Q: The target is a JAB domain-containing protein from Methanomicrobiales.

Target sequence: MTIRGIKRDLLNLLLELGKDSHPNEFAALLTEECGVISELNLLPGTVTGSSSASVFFDMMPLGTHHAGSAHSHPNGVLRPSGADLNFFPRAGRYNLIIGAPYREGDWRCFTADGEPCELAVIP

Starting minibinder: RRRRSRAAFERLARGAARDPRFGDSERVIYLDGEPPVTAQVFRSARDLARAILRRRRSSRIRSLRLPDGRYFAVFEQ

Modelled complex:
């Protein structure tokens, strides 16, 4: 199934999770329904630093299929780190980075290979 | 793993929107042929985000914004 986009309500929640976890990172796996990314599974714990999300993803169950991931960068850098690039292939095709100050536009989407990708926002 | 019907989720959300007491406490909702879920209505995305971050274990979260601006969410294991 081709992913058409992400629900606006989910994106808004991801931005709020970034705000409320700051200065700690949060990390989540994303699930689609009927071609739209609409659900999340929050990975356990909150830790500091930009590499913390990759530690959470090391706990991900093998053999499950997800649309991708989301995690936050308290430093505001909307680019994947080396640790992020190692994780994205395990999470799936659509990987969101949410960054401080967590405004409406403070996110980017990346493929499993770490290339920027477009992801429509569906109301 | 079987996905919960979107129509069933939306029916739960509409029911919660009509119940003014729903947002003050979690409710366990028993679904036909599925494990029960915890559901709650939150006044805002911020309140929902705070509730999510307080959970110390992995939870699948499904949410939607109600017409009055509140958020309905279900949490499942």
């Amino acid at each position: 199934m081709t992913i058409r986009g992400i629900k606006r309500d989910l994106l808004n929640l991801l931005l709020e999770l970034g705000k409320d976890s700051h200065p700690n990172e949060f990390a989540a796996l994303l699930t689609e329904e009927c071609g739209v990314i609409s659900e999340l599974n929050l990975l356990p714990g909150t830790v500091t630093g930009s590499s913390s999300a990759s530690v959470f993803f090391d706990m991900m169950p093998l053999g499950t299929h997800h649309a991708g991931s989301a995690h936050s960068h308290p430093n505001g850098v909307l680019r994947p780190s080396g640790a992020d690039l190692n994780f994205f292939p395990r999470a799936g095709r659509y990987n969101l980075i949410i960054g401080a100050p967590y405004r409406e536009g403070d996110w980017r989407c990346f493929t499993a290979d770490g290339e920027p990708c477009e992801l429509a926002v569906i109301p | 793993r079987r996905r919960r019907s979107r129509a069933a989720f939306e029916r739960l959300a509409r029911g919660a929107a009509r119940d003014p007491r729903f947002g003050d406490s979690e409710r366990v909702i028993y679904l036909d042929g599925e494990p029960p879920v915890t559901a709650q209505v939150f006044r805002s995305a911020r309140d929902l985000a705070r509730a999510i971050l307080r959970r110390r274990r992995s939870s699948r979260i499904r949410s939607l914004r109600l017409p009055d601006g509140r958020y309905f969410a279900v949490f499942e294991q």

A: All structures and binding changes here are predicted by a computational model, not measured.

Q: Could the binder substitutions S59H and I61V together strengthen binding?

A: No, predicted binding stays about level, so the starting design remains the template. Loop residue S59 only grazes the target, whereas H59 makes backbone hydrogen bonds with target N41 and L42. In strand 3, V61 keeps the isoleucine's packing and backbone pairing with target L40. Binder R50 also gains a salt bridge to target D20, yet the added bonds bring no net benefit.

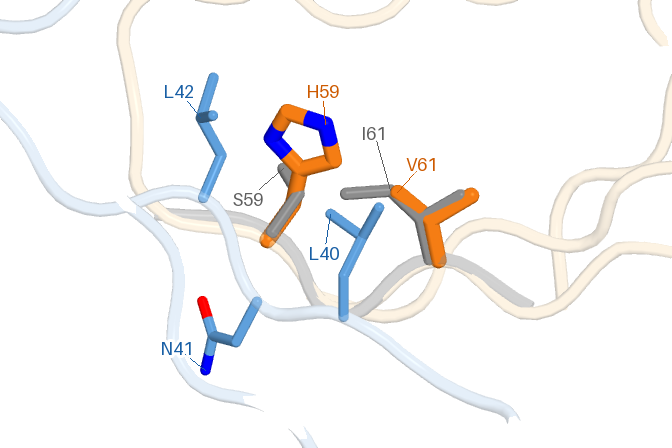
I61V and S59H beside target L40, N41 and L42, with old side chains gray, new ones orange and target residues blue. In every panel, a dashed line is a polar contact in that particular model; a bond that most other predictions lack is treated as absent in the text.

Q: Tell me whether Y30N affects binding.

A: It seems to: predicted binding improves, and this variant becomes the template. Neither tyrosine nor asparagine at this loop position holds a contact with the target. Elsewhere, binder L53 loses its packing against target S21, and binder R62 its salt bridge to target E39. The contacts don't explain the gain.

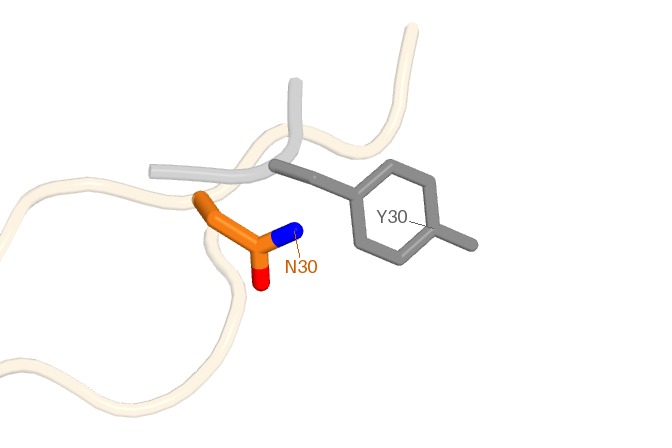
Y30N, with no target residue near enough to show.

Q: Should L53R and R60A go into affinity maturation?

A: No; the pair is predicted to undermine binding. In helix 2, L53 rests against target L17 and D20. Arginine gives up L17 while adding a salt bridge to target D20, hydrogen bonds to D20 and S21, and packing against S21 and V47. In strand 3, R60A removes a salt bridge to target E39 and a backbone hydrogen bond and packing with target N41. Losses at either site could outweigh the new polar contacts.

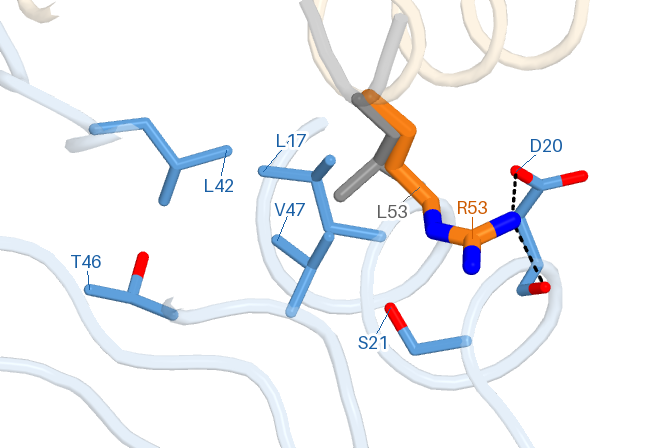
L53R among target L17, D20, S21 and V47.

Q: Does R4V improve affinity for the target?

A: No, modelled affinity drops, and the template stays. Loop residue R4 brushes target E33, while valine has no lasting contact. Binder R6 also trades its backbone hydrogen bond to E33 for a salt bridge. These small shifts leave the cause unclear.

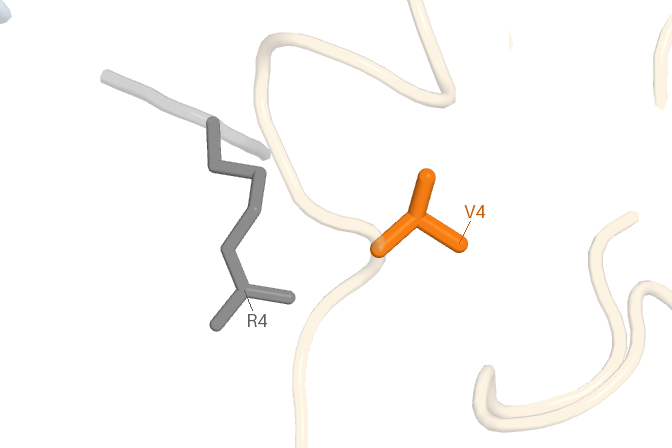
R4V, with the old binder laid onto the new pose and no target residue close enough to draw.

Q: What's the binding outcome of R3K with L48H?

A: A large predicted reduction, and the model cannot place the binder reliably. In the template, loop residue R3 only skims target E33, while L48 in helix 2 packs against target L13. Since lysine keeps the charge, putting polar histidine into a leucine-to-leucine contact is the likelier cause, though neither substitution is tested alone.

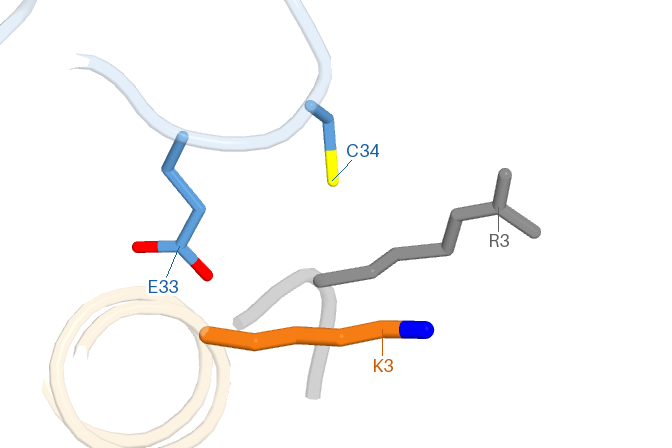
R3K near target E33 and C34, with the variant laid onto the earlier design's pose.

Q: Would the variant with A7K and S58W be preferred over the template?

A: No; neither is predicted to bind better, so the template stands. In helix 1, A7K loses a faint contact with target E33. Loop residue S58 lies against target P44, whereas tryptophan spreads over target L29, N41, L42, L43, F56, M60 and P61 and hydrogen-bonds to the backbone of M59. Binder S59 also gains backbone pairing with target L42. A broader contact surface need not mean a better design.

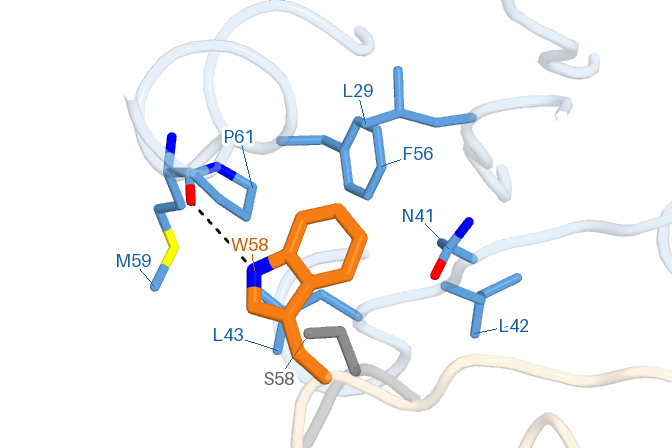
S58W amid target L29, N41, L42, L43, F56, M59 and P61.

Q: Could L64R boost binding?

A: No, it is expected to reduce binding and is set aside. Both leucine and arginine at this strand 3 position hardly reach target D9. Elsewhere, binder R6 exchanges its backbone hydrogen bond to target E33 for salt bridges with E33 and E39, and binder E10 comes close to the similarly charged E33. That rearrangement may contribute to the loss.

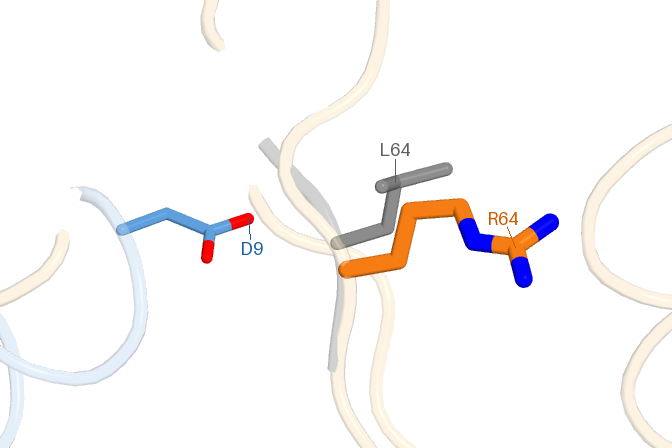
L64R next to target D9.

Q: Tell me whether S5Y with L53D affects binding.

A: It seems to: predicted binding weakens sharply, with no dependable pose. Loop residue S5 has only a marginal contact with target E33, but L53 packs against target L17 and D20. Aspartate would remove a hydrophobic contact and put negative charge beside D20. That fits the decline in the variant containing L53R, although both variants carry a second substitution.

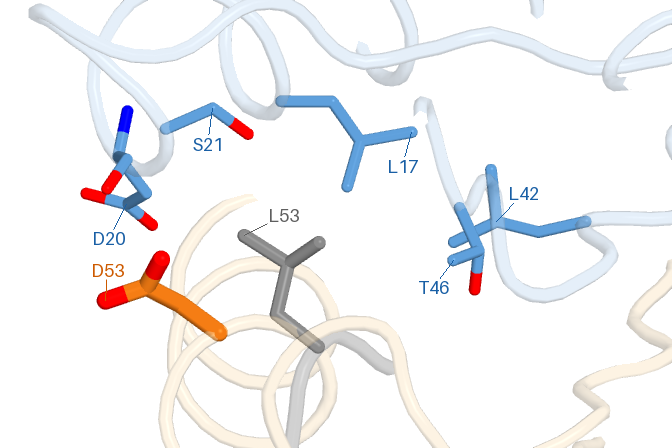
L53D with target L17, D20, S21, L42 and T46.

Q: Should R62S be carried forward?

A: No; computed binding falls steeply. In strand 3, R62 lies against target E39. Serine keeps that packing and adds a hydrogen bond to E39, and binder L53 regains contact with target S21, so the contacts alone don't account for the fall. One possibility is that the acidic patch of target E33 and E39 favors a positive charge nearby.

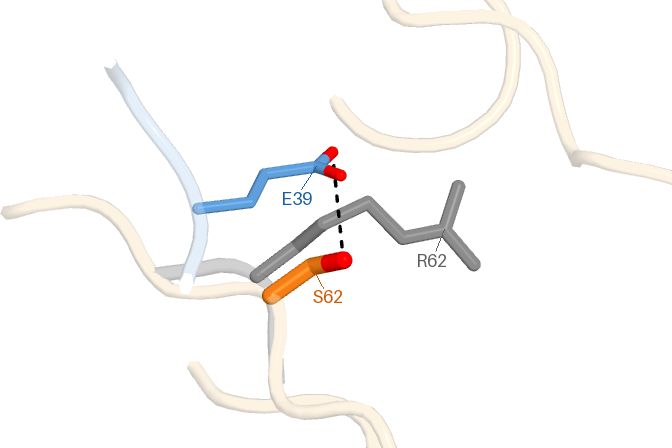
R62S beside target E39.

Q: Does S59L improve affinity?

A: No, predicted affinity is steady, and serine stays. Its glancing contacts with target L40, N41 and L42 give way to backbone pairing with L42. Histidine makes the same bond in the earlier variant, also without a gain, which suggests that this bond adds little.

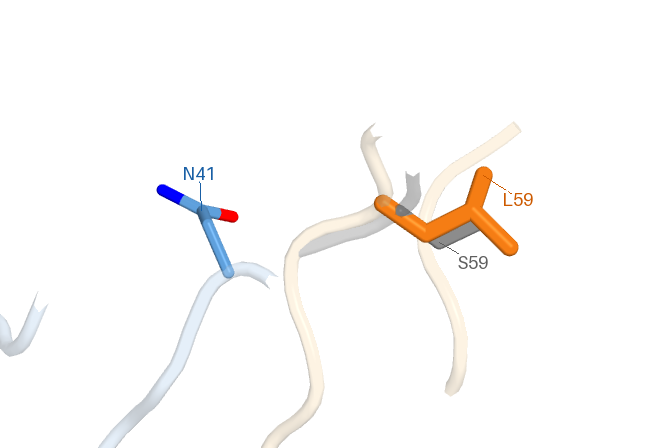
S59L next to target N41.

Q: What's the binding outcome of A49N with S58M?

A: A large predicted reduction, leaving the bound arrangement uncertain. In the template, A49 in helix 2 sits against target E16 and L17, and S58 against target P44. Position 58 accepts tryptophan in another variant, so the likelier problem is a larger, polar asparagine crowding a space that suits alanine.

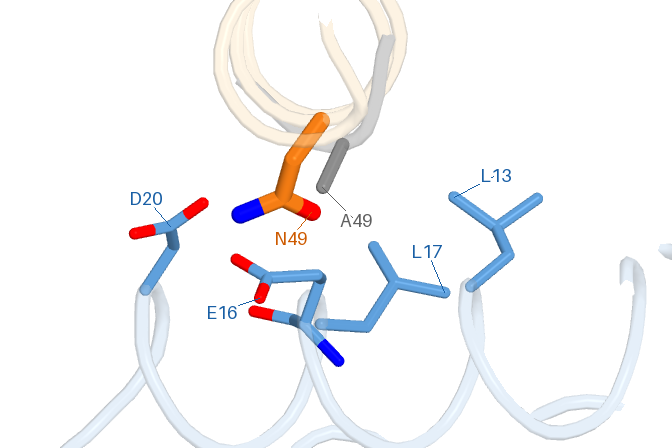
A49N near target L13, E16, L17 and D20, with the variant laid onto the earlier design's pose.

Q: Would the variant with S63P and L64R be preferred over the template?

A: Yes, it is predicted to bind better and becomes the template. In strand 3, S63 only grazes target D9 and L13, whereas proline packs against target L10 and L13. Position 64 still scarcely reaches D9. Binder R2 and R62 gain salt bridges to target E39 and E33 respectively, and binder S59 a backbone hydrogen bond to target N41. Binder R6 loses its backbone bond to E33, and binder S58 its contact with target P44. Because L64R alone hurts on the same template, proline appears to make the difference, plausibly by setting its nonpolar ring against the two leucines.

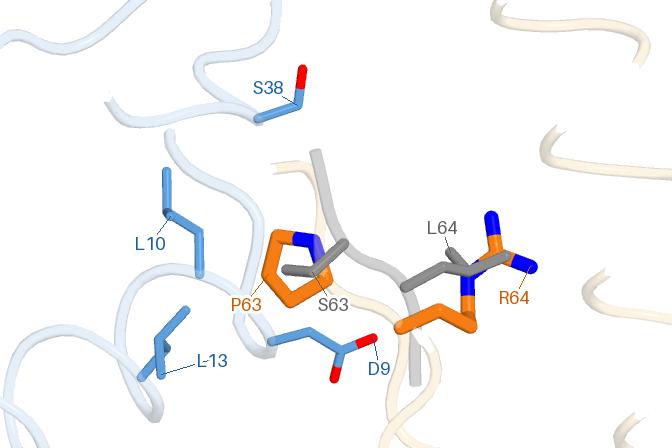
S63P and L64R with target D9, L10, L13 and S38.

Q: Could Y71I strengthen binding?

A: No, modelled binding stays level, and tyrosine is kept. In strand 4, Y71 lightly touches target D9 and N12, while isoleucine makes no persistent contact. Binder P63 picks up packing against D9. Position 71 seems peripheral to the interface.

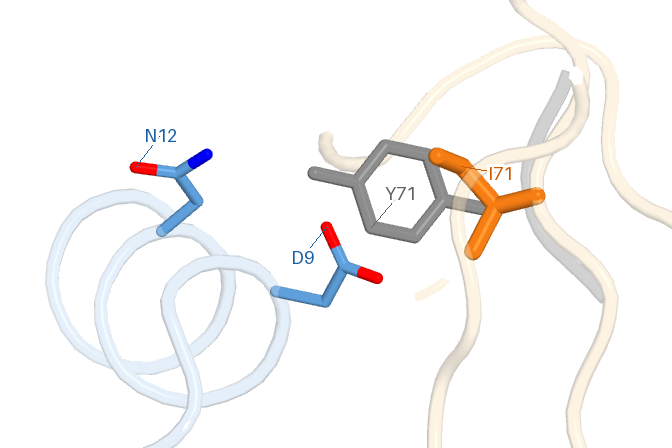
Y71I near target D9 and N12.

Q: Tell me whether R4V with E34L affects binding.

A: It seems to: predicted binding improves, and both loop substitutions join the template. R4 has no stable contact here, and V4 just brushes target E33; position 34 has none before or after. Binder R3 replaces R2 in the salt bridge to target E39, and binder R6 swaps packing against target E33 for a backbone hydrogen bond. Binder S59 loses its bond to target N41, and binder R64 nears the positive target K7. These mixed shifts offer no clear explanation. R4V alone hurts on an earlier template, so E34L or the changed background may matter.

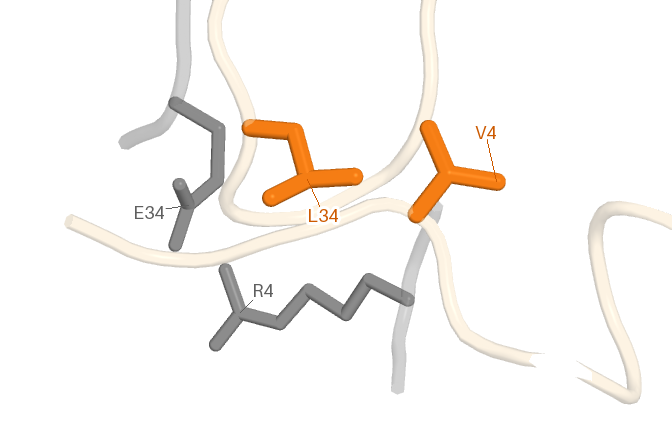
R4V and E34L, with no target residue close enough to appear.

Q: Should L48R and I52R go into affinity maturation?

A: No; they are predicted to undermine binding severely, and no trustworthy pose emerges. In helix 2, L48 packs against target L13, and I52 against target L13, L17 and L42. Two long, charged side chains probably cannot be buried against this leucine patch.

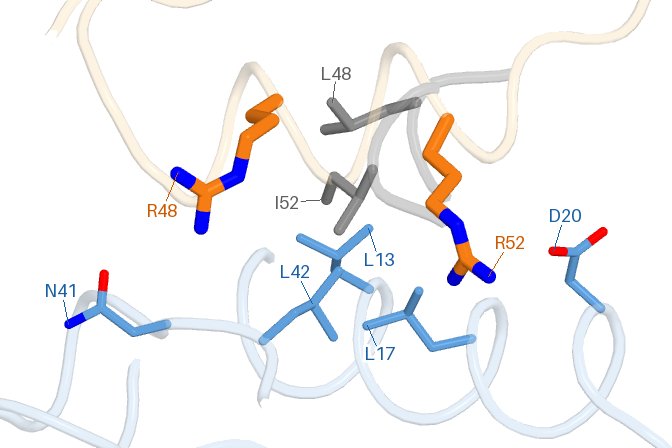
I52R and L48R among target L13, L17, D20, N41 and L42.

Q: Does I61A improve affinity?

A: No, computed affinity drops greatly, so isoleucine stays. Alanine retains backbone pairing and some packing with target L40, while binder R62 loses its packing against target E39. Valine is tolerated here alongside S59H, which suggests that the strand needs more hydrophobic bulk than a methyl group supplies.

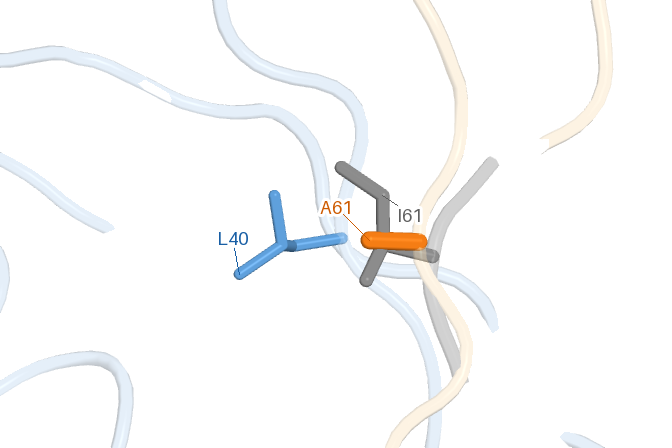
I61A beside target L40.

Q: Which design comes out best overall?

A: The one carrying R4V, Y30N, E34L, S63P and L64R. It is predicted to bind far better than the starting design, with a confidently modelled interface.

Final sequence: RRRVSRAAFERLARGAARDPRFGDSERVINLDGLPPVTAQVFRSARDLARAILRRRRSSRIRPRRLPDGRYFAVFEQ

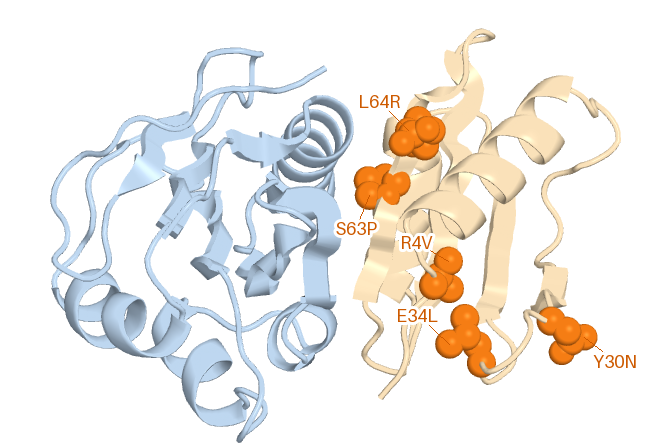
The whole final complex, with the target pale blue, the binder pale orange and side chains that differ from the start as orange spheres.

Q: What does this target want from a binder?

A: The predictions favor nonpolar cover for target L13, L17 and L42, supplied in helix 2 by binder L48, I52 and L53, with a small alanine at 49. In strand 3, they favor a branched hydrophobic residue at 61 pairing with target L40, arginine at 62 beside target E33 and E39, and proline at 63 against target L10 and L13. Around this core, binder R3 and R60 form salt bridges with target E39, R46 with target D20, and R64 with target D9.

They disfavor shrinking binder I61 to alanine or replacing R62 with serine. Polar or charged residues at 48, 49, 52 and 53 also look best avoided, though that evidence comes from paired substitutions. Extra contacts from binder loop positions 58 and 59 bring no clear predicted gain.